Client: The target is CRISPR-associated endoribonuclease Cas2.

Target sequence: MFCLVCFDIVDDKVRYKAAKVLKGYGYRVQKSVFECPELTEKQYLKLKDRLENLIDATEDSVRYYRQCRACLGEFEFSGIGEAPSADEYGIL

Starting minibinder: MSEAERERRRLIREAERMLEFMRRAYRRSGVESPYLREDIAEAERLLEEMRRKARRGRSVDWAFAIAFIAYKLFQLHLKAALS

Structure prediction before any mutation:
Amino acid sequence: MFCLVCFDIVDDKVRYKAAKVLKGYGYRVQKSVFECPELTEKQYLKLKDRLENLIDATEDSVRYYRQCRACLGEFEFSGIGEAPSADEYGIL
Amino acid sequence: MSEAERERRRLIREAERMLEFMRRAYRRSGVESPYLREDIAEAERLLEEMRRKARRGRSVDWAFAIAFIAYKLFQLHLKAALS
């Protein structure tokens, strides 16, 4: 699956650790946004578990935007970073 | 003006450019898609939230991150609609 992850983490040390976790699954495309182009469901659940165990749920937020891999066509680069992707009612 | 205020203005301008791109690309596509309209509407709501927060001297970083996601999903949904 294709997944975009954005985060708002208050503590600098926790935010750095969260970014380190995310680098094992994808690429930073903005200050607080990672693109994870190919996750298995097992990898997605593990990523969520690792971030949930890192953050303070009373102050921090992480959102996961999942897209079906079959729904993805070719991507063209446009905008402010490297080649890209976004949407929706977030359910978390 | 402060560095923080200058940065908030920069991010708002960037979000405005993203939204302008989305609207233009949708118009040019000729596609009628609720998904593309929802992506644009979400970016519009987030831009207004960014403007509100900026008027209060508050961070716009979170709203910008979500607006950037709406922009990226728009590109994915547009590609899917055209294939």

Consultant: The structures and the effects on binding all come from computed models of the complex, not from measurements.

Client: The first trial makes F64L and F68Q in binder helix 3. F64 rests against target Q30, and F68 against target V29, Q30 and V33. What happens?

Consultant: Predicted binding is greatly reduced, and the binder has no reliable placement. Losing both aromatic rings probably removes too much packing surface, though the two effects cannot be separated. The starting sequence remains the working design.

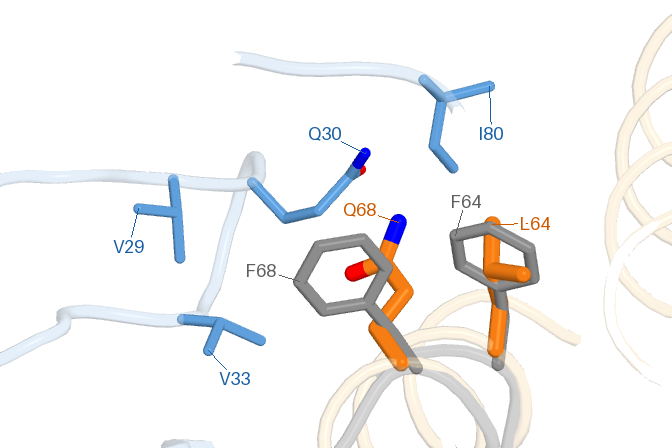
F64L and F68Q are laid onto the earlier pose near target V29, Q30 and V33, with old side chains gray, new ones orange and target residues blue. The close-ups each come from a single predicted structure, whose polar contacts are dashed; the text follows the consensus of the predictions, so the two can differ.

Client: What about L73R? This helix 3 leucine touches target L4 and Q67.

Consultant: It is expected to hurt badly, and no trustworthy bound arrangement emerges. A long, charged arginine is likely a poor partner for the nonpolar target L4, so the leucine stays.

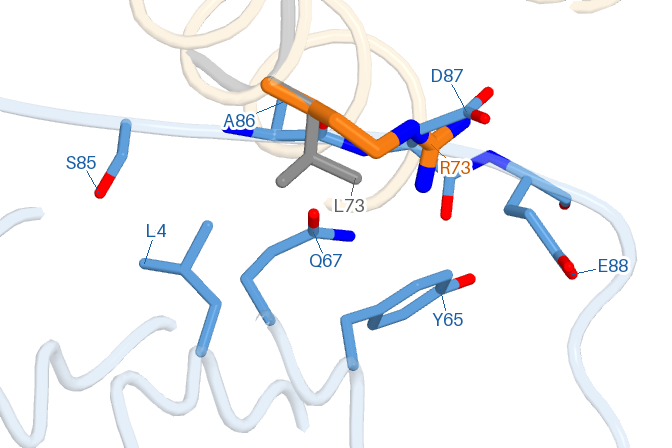
L73R is overlaid on the earlier pose beside target L4, Y65 and Q67.

Client: In binder helix 2, E38 has no consistent contact with the target. How does E38H fare?

Consultant: Predicted binding is improved. The binder repositions, and H38 lies against target L72 and hydrogen-bonds to its backbone. Histidine offers both a flat ring and hydrogen-bonding nitrogens, which plausibly suits a loop presenting a nonpolar side chain beside an available backbone. E38H joins the working design.

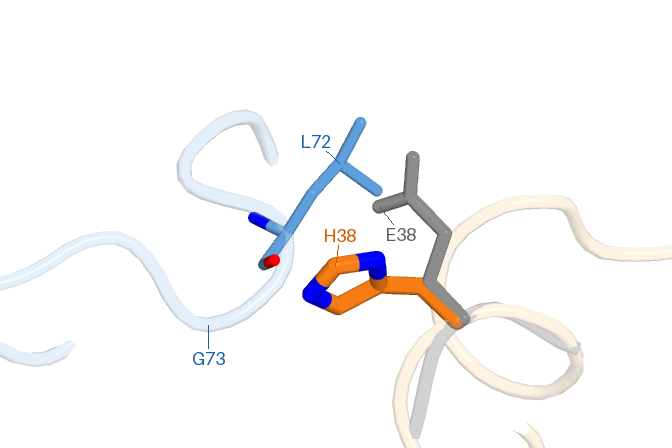
E38H appears beside target L72 and G73, with the old binder laid onto the new pose.

Client: And E32D, at a binder loop position with no lasting target contact?

Consultant: That leaves predicted binding essentially unchanged. D32 finds no steady partner either, so shortening the side chain while keeping its charge seems to matter little. E32 is retained.

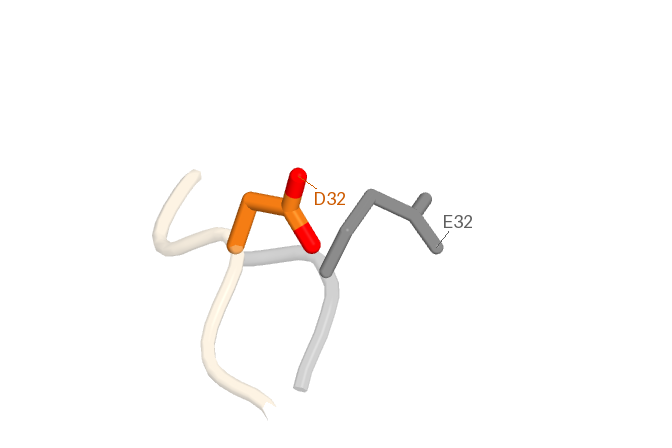
E32D is shown with no target residue near enough to draw.

Client: Binder L73 now packs against target L4. What does L73V do?

Consultant: Predicted binding is sharply reduced. V73 only grazes target L4 and Q67, and the binder shifts. Binder Y35 loses its packing with target A70 and L72, as does binder H38 with target L72. Valine is nonpolar but apparently too short here, and the disturbance reaches helix 2. The change is dropped.

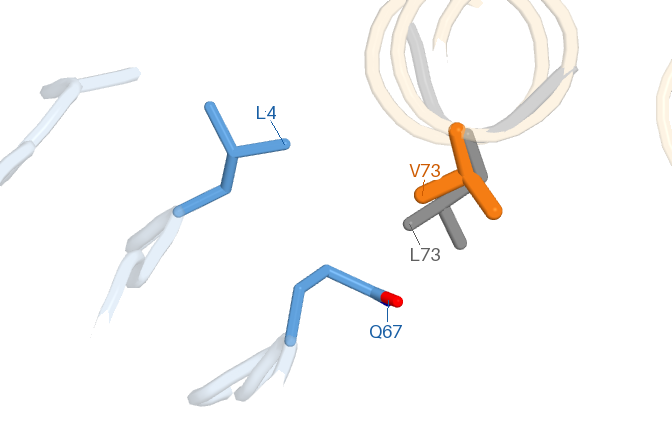
L73V is shown with target L4 and Q67, the old binder superimposed on the new pose.

Client: Suppose F64W, F68L and I69R come together. Binder F64 touches target Q30, F68 covers target V29, Q30 and V33, and I69 sits among target L4, C6, V33 and Y65.

Consultant: The combination is expected to hurt severely, leaving the binder's position uncertain. Arginine would bring a charge onto a largely nonpolar patch of strands while both phenylalanine sites change shape. Any of these could contribute, and none is kept.

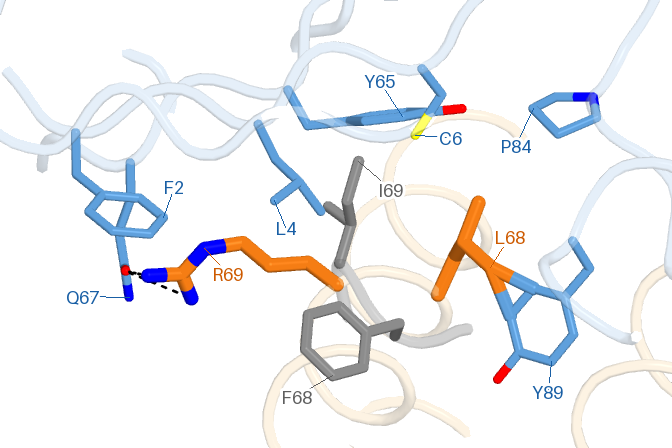
I69R and F68L are shown with target residues including L4, C6 and Y65.

Client: How about R28E in binder helix 1, where the arginine has no regular target partner?

Consultant: Predicted binding stays about the same. E28 also makes no steady contact, which probably explains why reversing the charge has so little effect. The working design is left as it is.

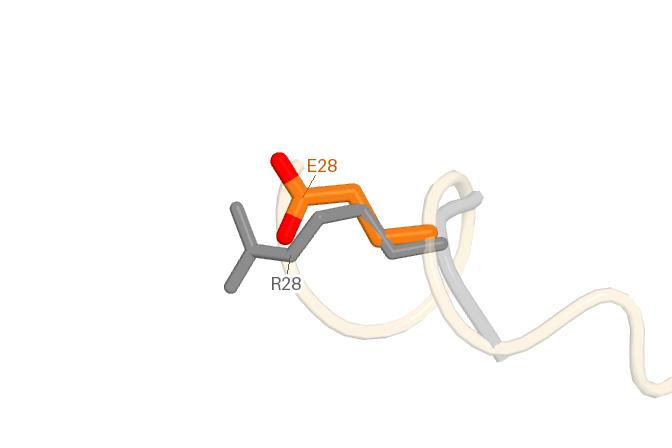
The view of R28E has no target residue within drawing range.

Client: Next is H38Y with I69W. Binder H38 packs against target L72 and bonds to its backbone, while binder I69 meets target L4, C6, V33 and Y65.

Consultant: Predicted binding is much reduced, with no dependable pose to inspect. Tryptophan may be too bulky to fit against those strands, and tyrosine may fail to reproduce the histidine's hydrogen bond. The trial does not distinguish these possibilities, and both changes are discarded.

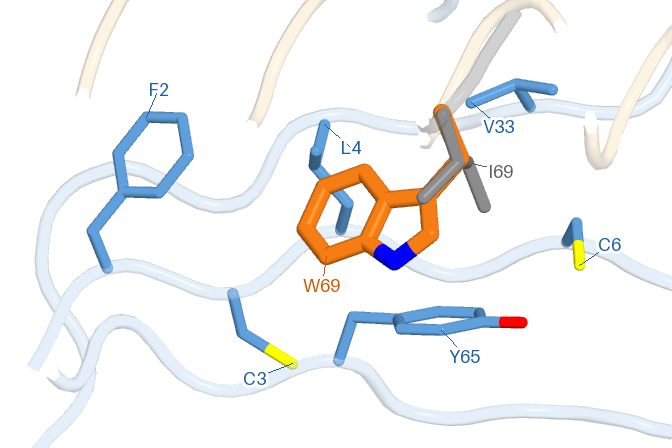
I69W is placed on the earlier pose among target L4, C6, V33 and Y65.

Client: What follows from D61K, L73F and L76M? Binder D61 forms a salt bridge with target K31, while L73 and L76 touch target L4 and F2, respectively.

Consultant: Together they are expected to hurt considerably. K61 puts a positive charge near the positive target K31. F73 contacts target L4, Y65 and R66, and M76 contacts target F2 and Q67. As the binder moves, its E14 hydrogen-bonds to target Q30 and its K72 meets target L4, but its I69 leaves target V33. Repulsion and altered packing may outweigh the added contacts. The set is not adopted.

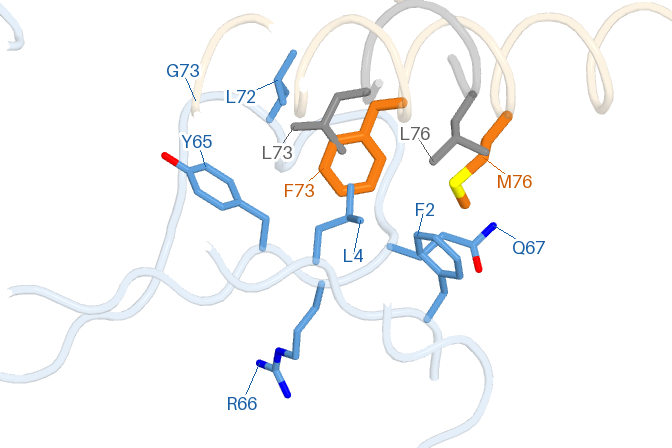
L73F and L76M are shown near target F2, L4, Y65, R66 and Q67.

Client: Neither R27 in binder helix 1 nor A70 in helix 3 steadily touches the target. What about R27E with A70L?

Consultant: Predicted binding is strongly reduced. E27 has no stable partner, while L70 reaches target Y89. The pose shifts, separating binder Y35 from target A70 and undoing binder H38's packing against target L72. The new contact may come at the expense of helix 2's hold, and neither change is retained.

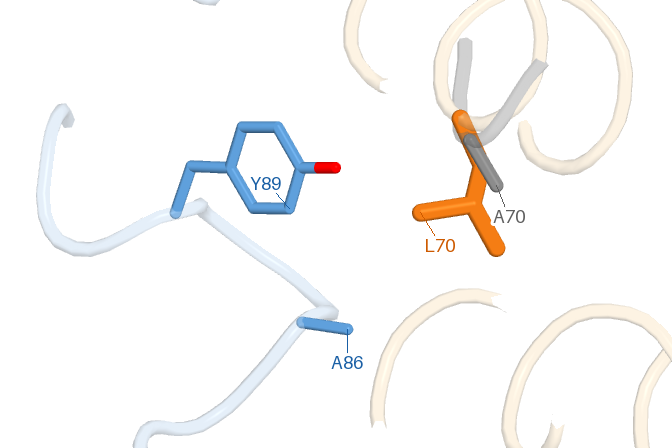
A70L is shown near target A86 and Y89, with the old binder aligned to the new pose.

Client: Consider F68N and K72M. Binder F68 lies across target V29, Q30 and V33, and binder K72 currently forms a salt bridge with target E35.

Consultant: This pair is expected to hurt greatly, and the binder cannot be placed with confidence. Each replacement of F68 so far accompanies a large loss, suggesting that its ring matters, although it is always changed in company. The working design stands.

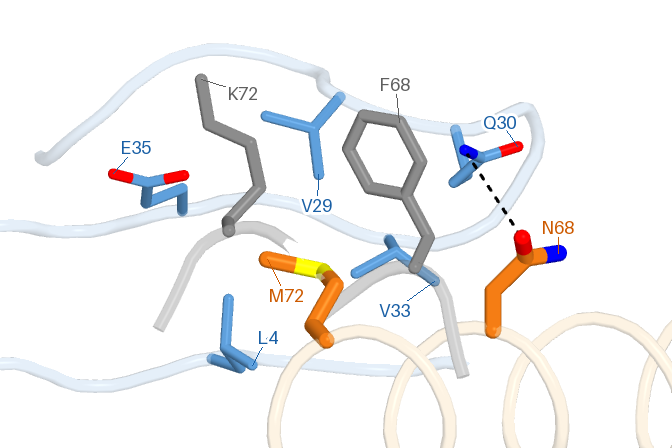
F68N and K72M appear with target L4, V29, Q30, V33 and E35.

Client: What if A70L is paired with R28E? Neither original binder residue has a persistent target contact.

Consultant: Predicted binding is heavily reduced, so the pair is set aside. E28 remains unengaged, and L70 packs against target L72, while binder Y35 loses target A70 and L72. Since R28E alone is neutral, the leucine is the likelier cause, perhaps by displacing Y35 in this version of the binder.

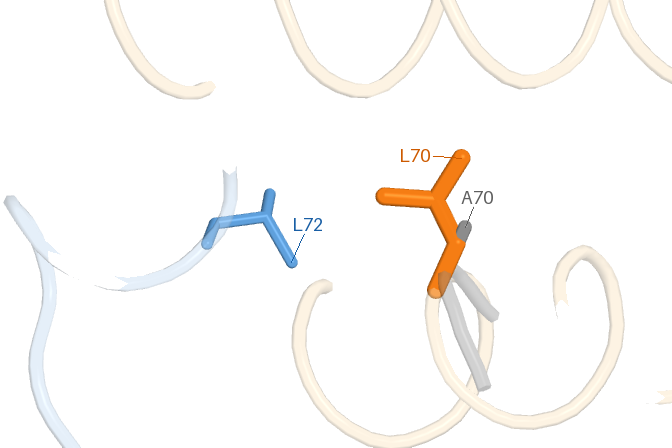
A70L is shown next to target L72.

Client: Another trial combines L46S, I69A and A70L. Binder L46, in helix 2, and A70 lack steady target contacts, while I69 touches target L4, C6, V33 and Y65.

Consultant: Here predicted binding is improved, and all three enter the working design. S46 makes no regular contact, A69 keeps target L4 and Y65, and L70 just brushes Y65. Binder L73 also gains packing against target Y65. Shrinking position 69 may let the helix accommodate a larger neighbor at 70, but no single change can take the credit.

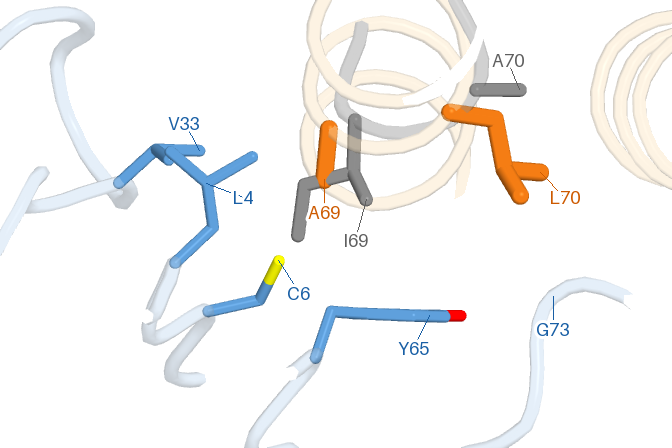
I69A and A70L are shown with target L4, C6, V33 and Y65.

Client: What does D61G do, given binder D61's salt bridge to target K31?

Consultant: Predicted binding is roughly unchanged. Glycine gives up the bridge and makes no lasting contact, so that charge pair appears dispensable. The earlier loss involving D61K therefore more likely reflects repulsion or the accompanying changes. D61 stays.

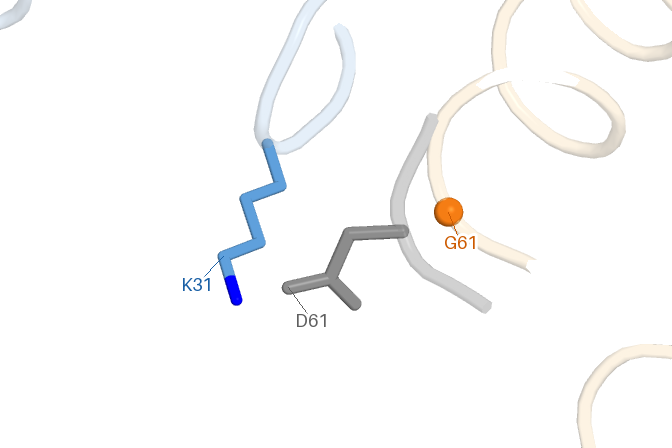
D61G is shown beside target K31.

Client: How do R28E and K72L fare together? Binder R28 has no steady target partner, and K72 pairs with target E35.

Consultant: They are expected to help, and both are carried forward. Binder L72 trades the salt bridge for packing against target L4 and V29, and binder Y35 gains contact with target R69. E28 still has no partner and is neutral in its solo trial, so the leucine is probably responsible, extending the nonpolar face of helix 3.

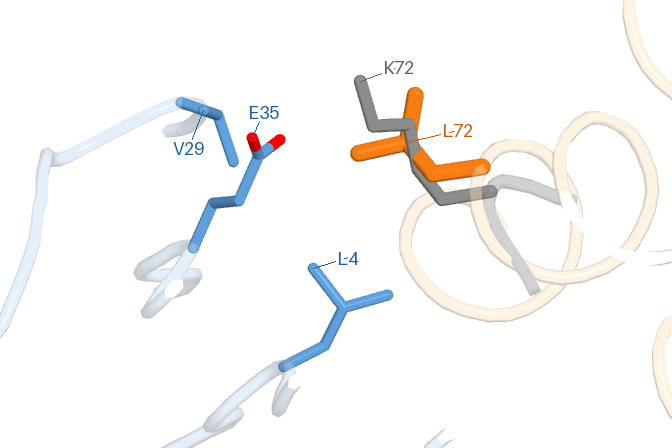
K72L is shown among target L4, V29 and E35.

Client: Take Y35E, A65Q and H77Y. Binder Y35 rests on target R69 and L72. In helix 3, A65 lightly touches target C6, Q30, S32 and V33, and H77 skims target Q67.

Consultant: Predicted binding is reduced by a wide margin. E35 keeps only target L72. Q65 hydrogen-bonds to the backbone of target S32 and packs against S32 and V33. Y77 bonds to the backbone of target R66 and C68 and contacts target Q67, C68 and L72. Meanwhile, binder F64 loses target Q30. The new hydrogen bonds may not repay the lost aromatic packing, and none of the changes is kept.

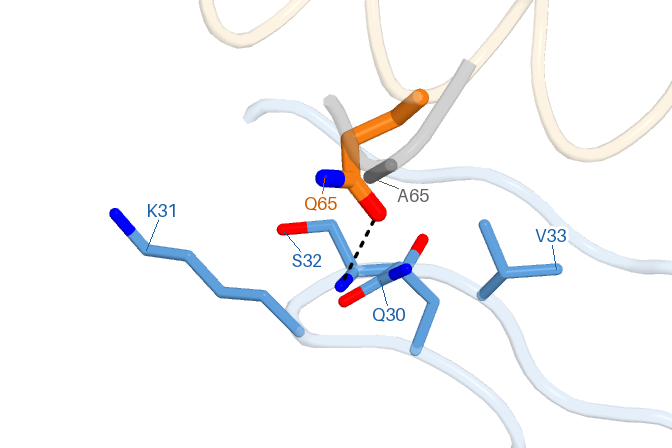
A65Q is shown alongside target Q30, K31, S32 and V33.

Client: And I66L, where the helix 3 isoleucine leans on target R63?

Consultant: It is expected to hurt. L66 keeps target R63 and adds target C6, so the contacts do not explain the loss. I66 remains.

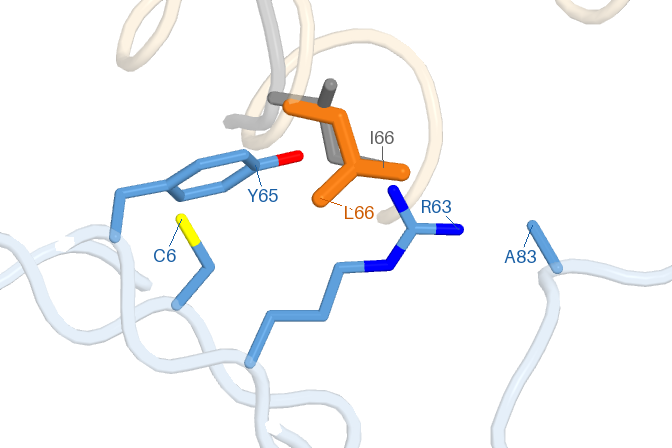
I66L is shown near target C6, R63 and Y65.

Client: Which design comes out best overall?

Consultant: The one carrying R28E, E38H, L46S, I69A, A70L and K72L. Its predicted binding is greatly improved over the start, and its interface is modelled with confidence.

Final sequence: MSEAERERRRLIREAERMLEFMRRAYRESGVESPYLRHDIAEAERSLEEMRRKARRGRSVDWAFAIAFALYLLFQLHLKAALS

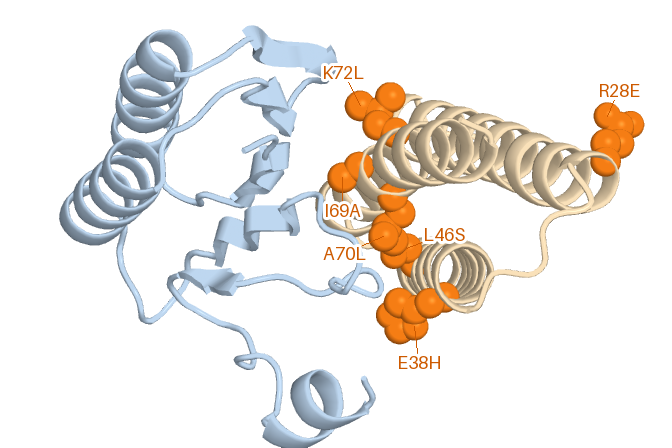
The whole final complex shows the target in pale blue and the binder in pale orange, with side chains that differ from the start as orange spheres.

Client: What does this target want from a binder?

Consultant: The predictions favor a mostly nonpolar helix 3 laid across the target's strands. Aromatic rings cover one part: W62 on target C6, F7, D8, S61 and R63, F64 on target Q30, and F68 on target V29, Q30 and V33. Aliphatic side chains cover the rest: I66 on target R63, leucines at 72 and 73 around target L4, and L76 on target F2. The case for W62 rests on its contacts alone.

They also favor a second foothold from helix 2, with Y35 and H38 against the target loop around L72 and the histidine bonding to its backbone. Salt bridges appear less important, since binder position 61 tolerates glycine and 72 seems to prefer leucine to lysine. Binder position 69 can be small, and leucine at 70 is favored only alongside I69A and L46S.

The predictions argue against arginine or valine at binder position 73 and leucine at 66. Less directly, the combined changes warn against bulk or charge at 69, a positive charge facing target K31, and giving up the aromatic rings at binder positions 35 and 68. Added contacts are no guarantee of better predicted binding, especially when existing packing is lost along the way.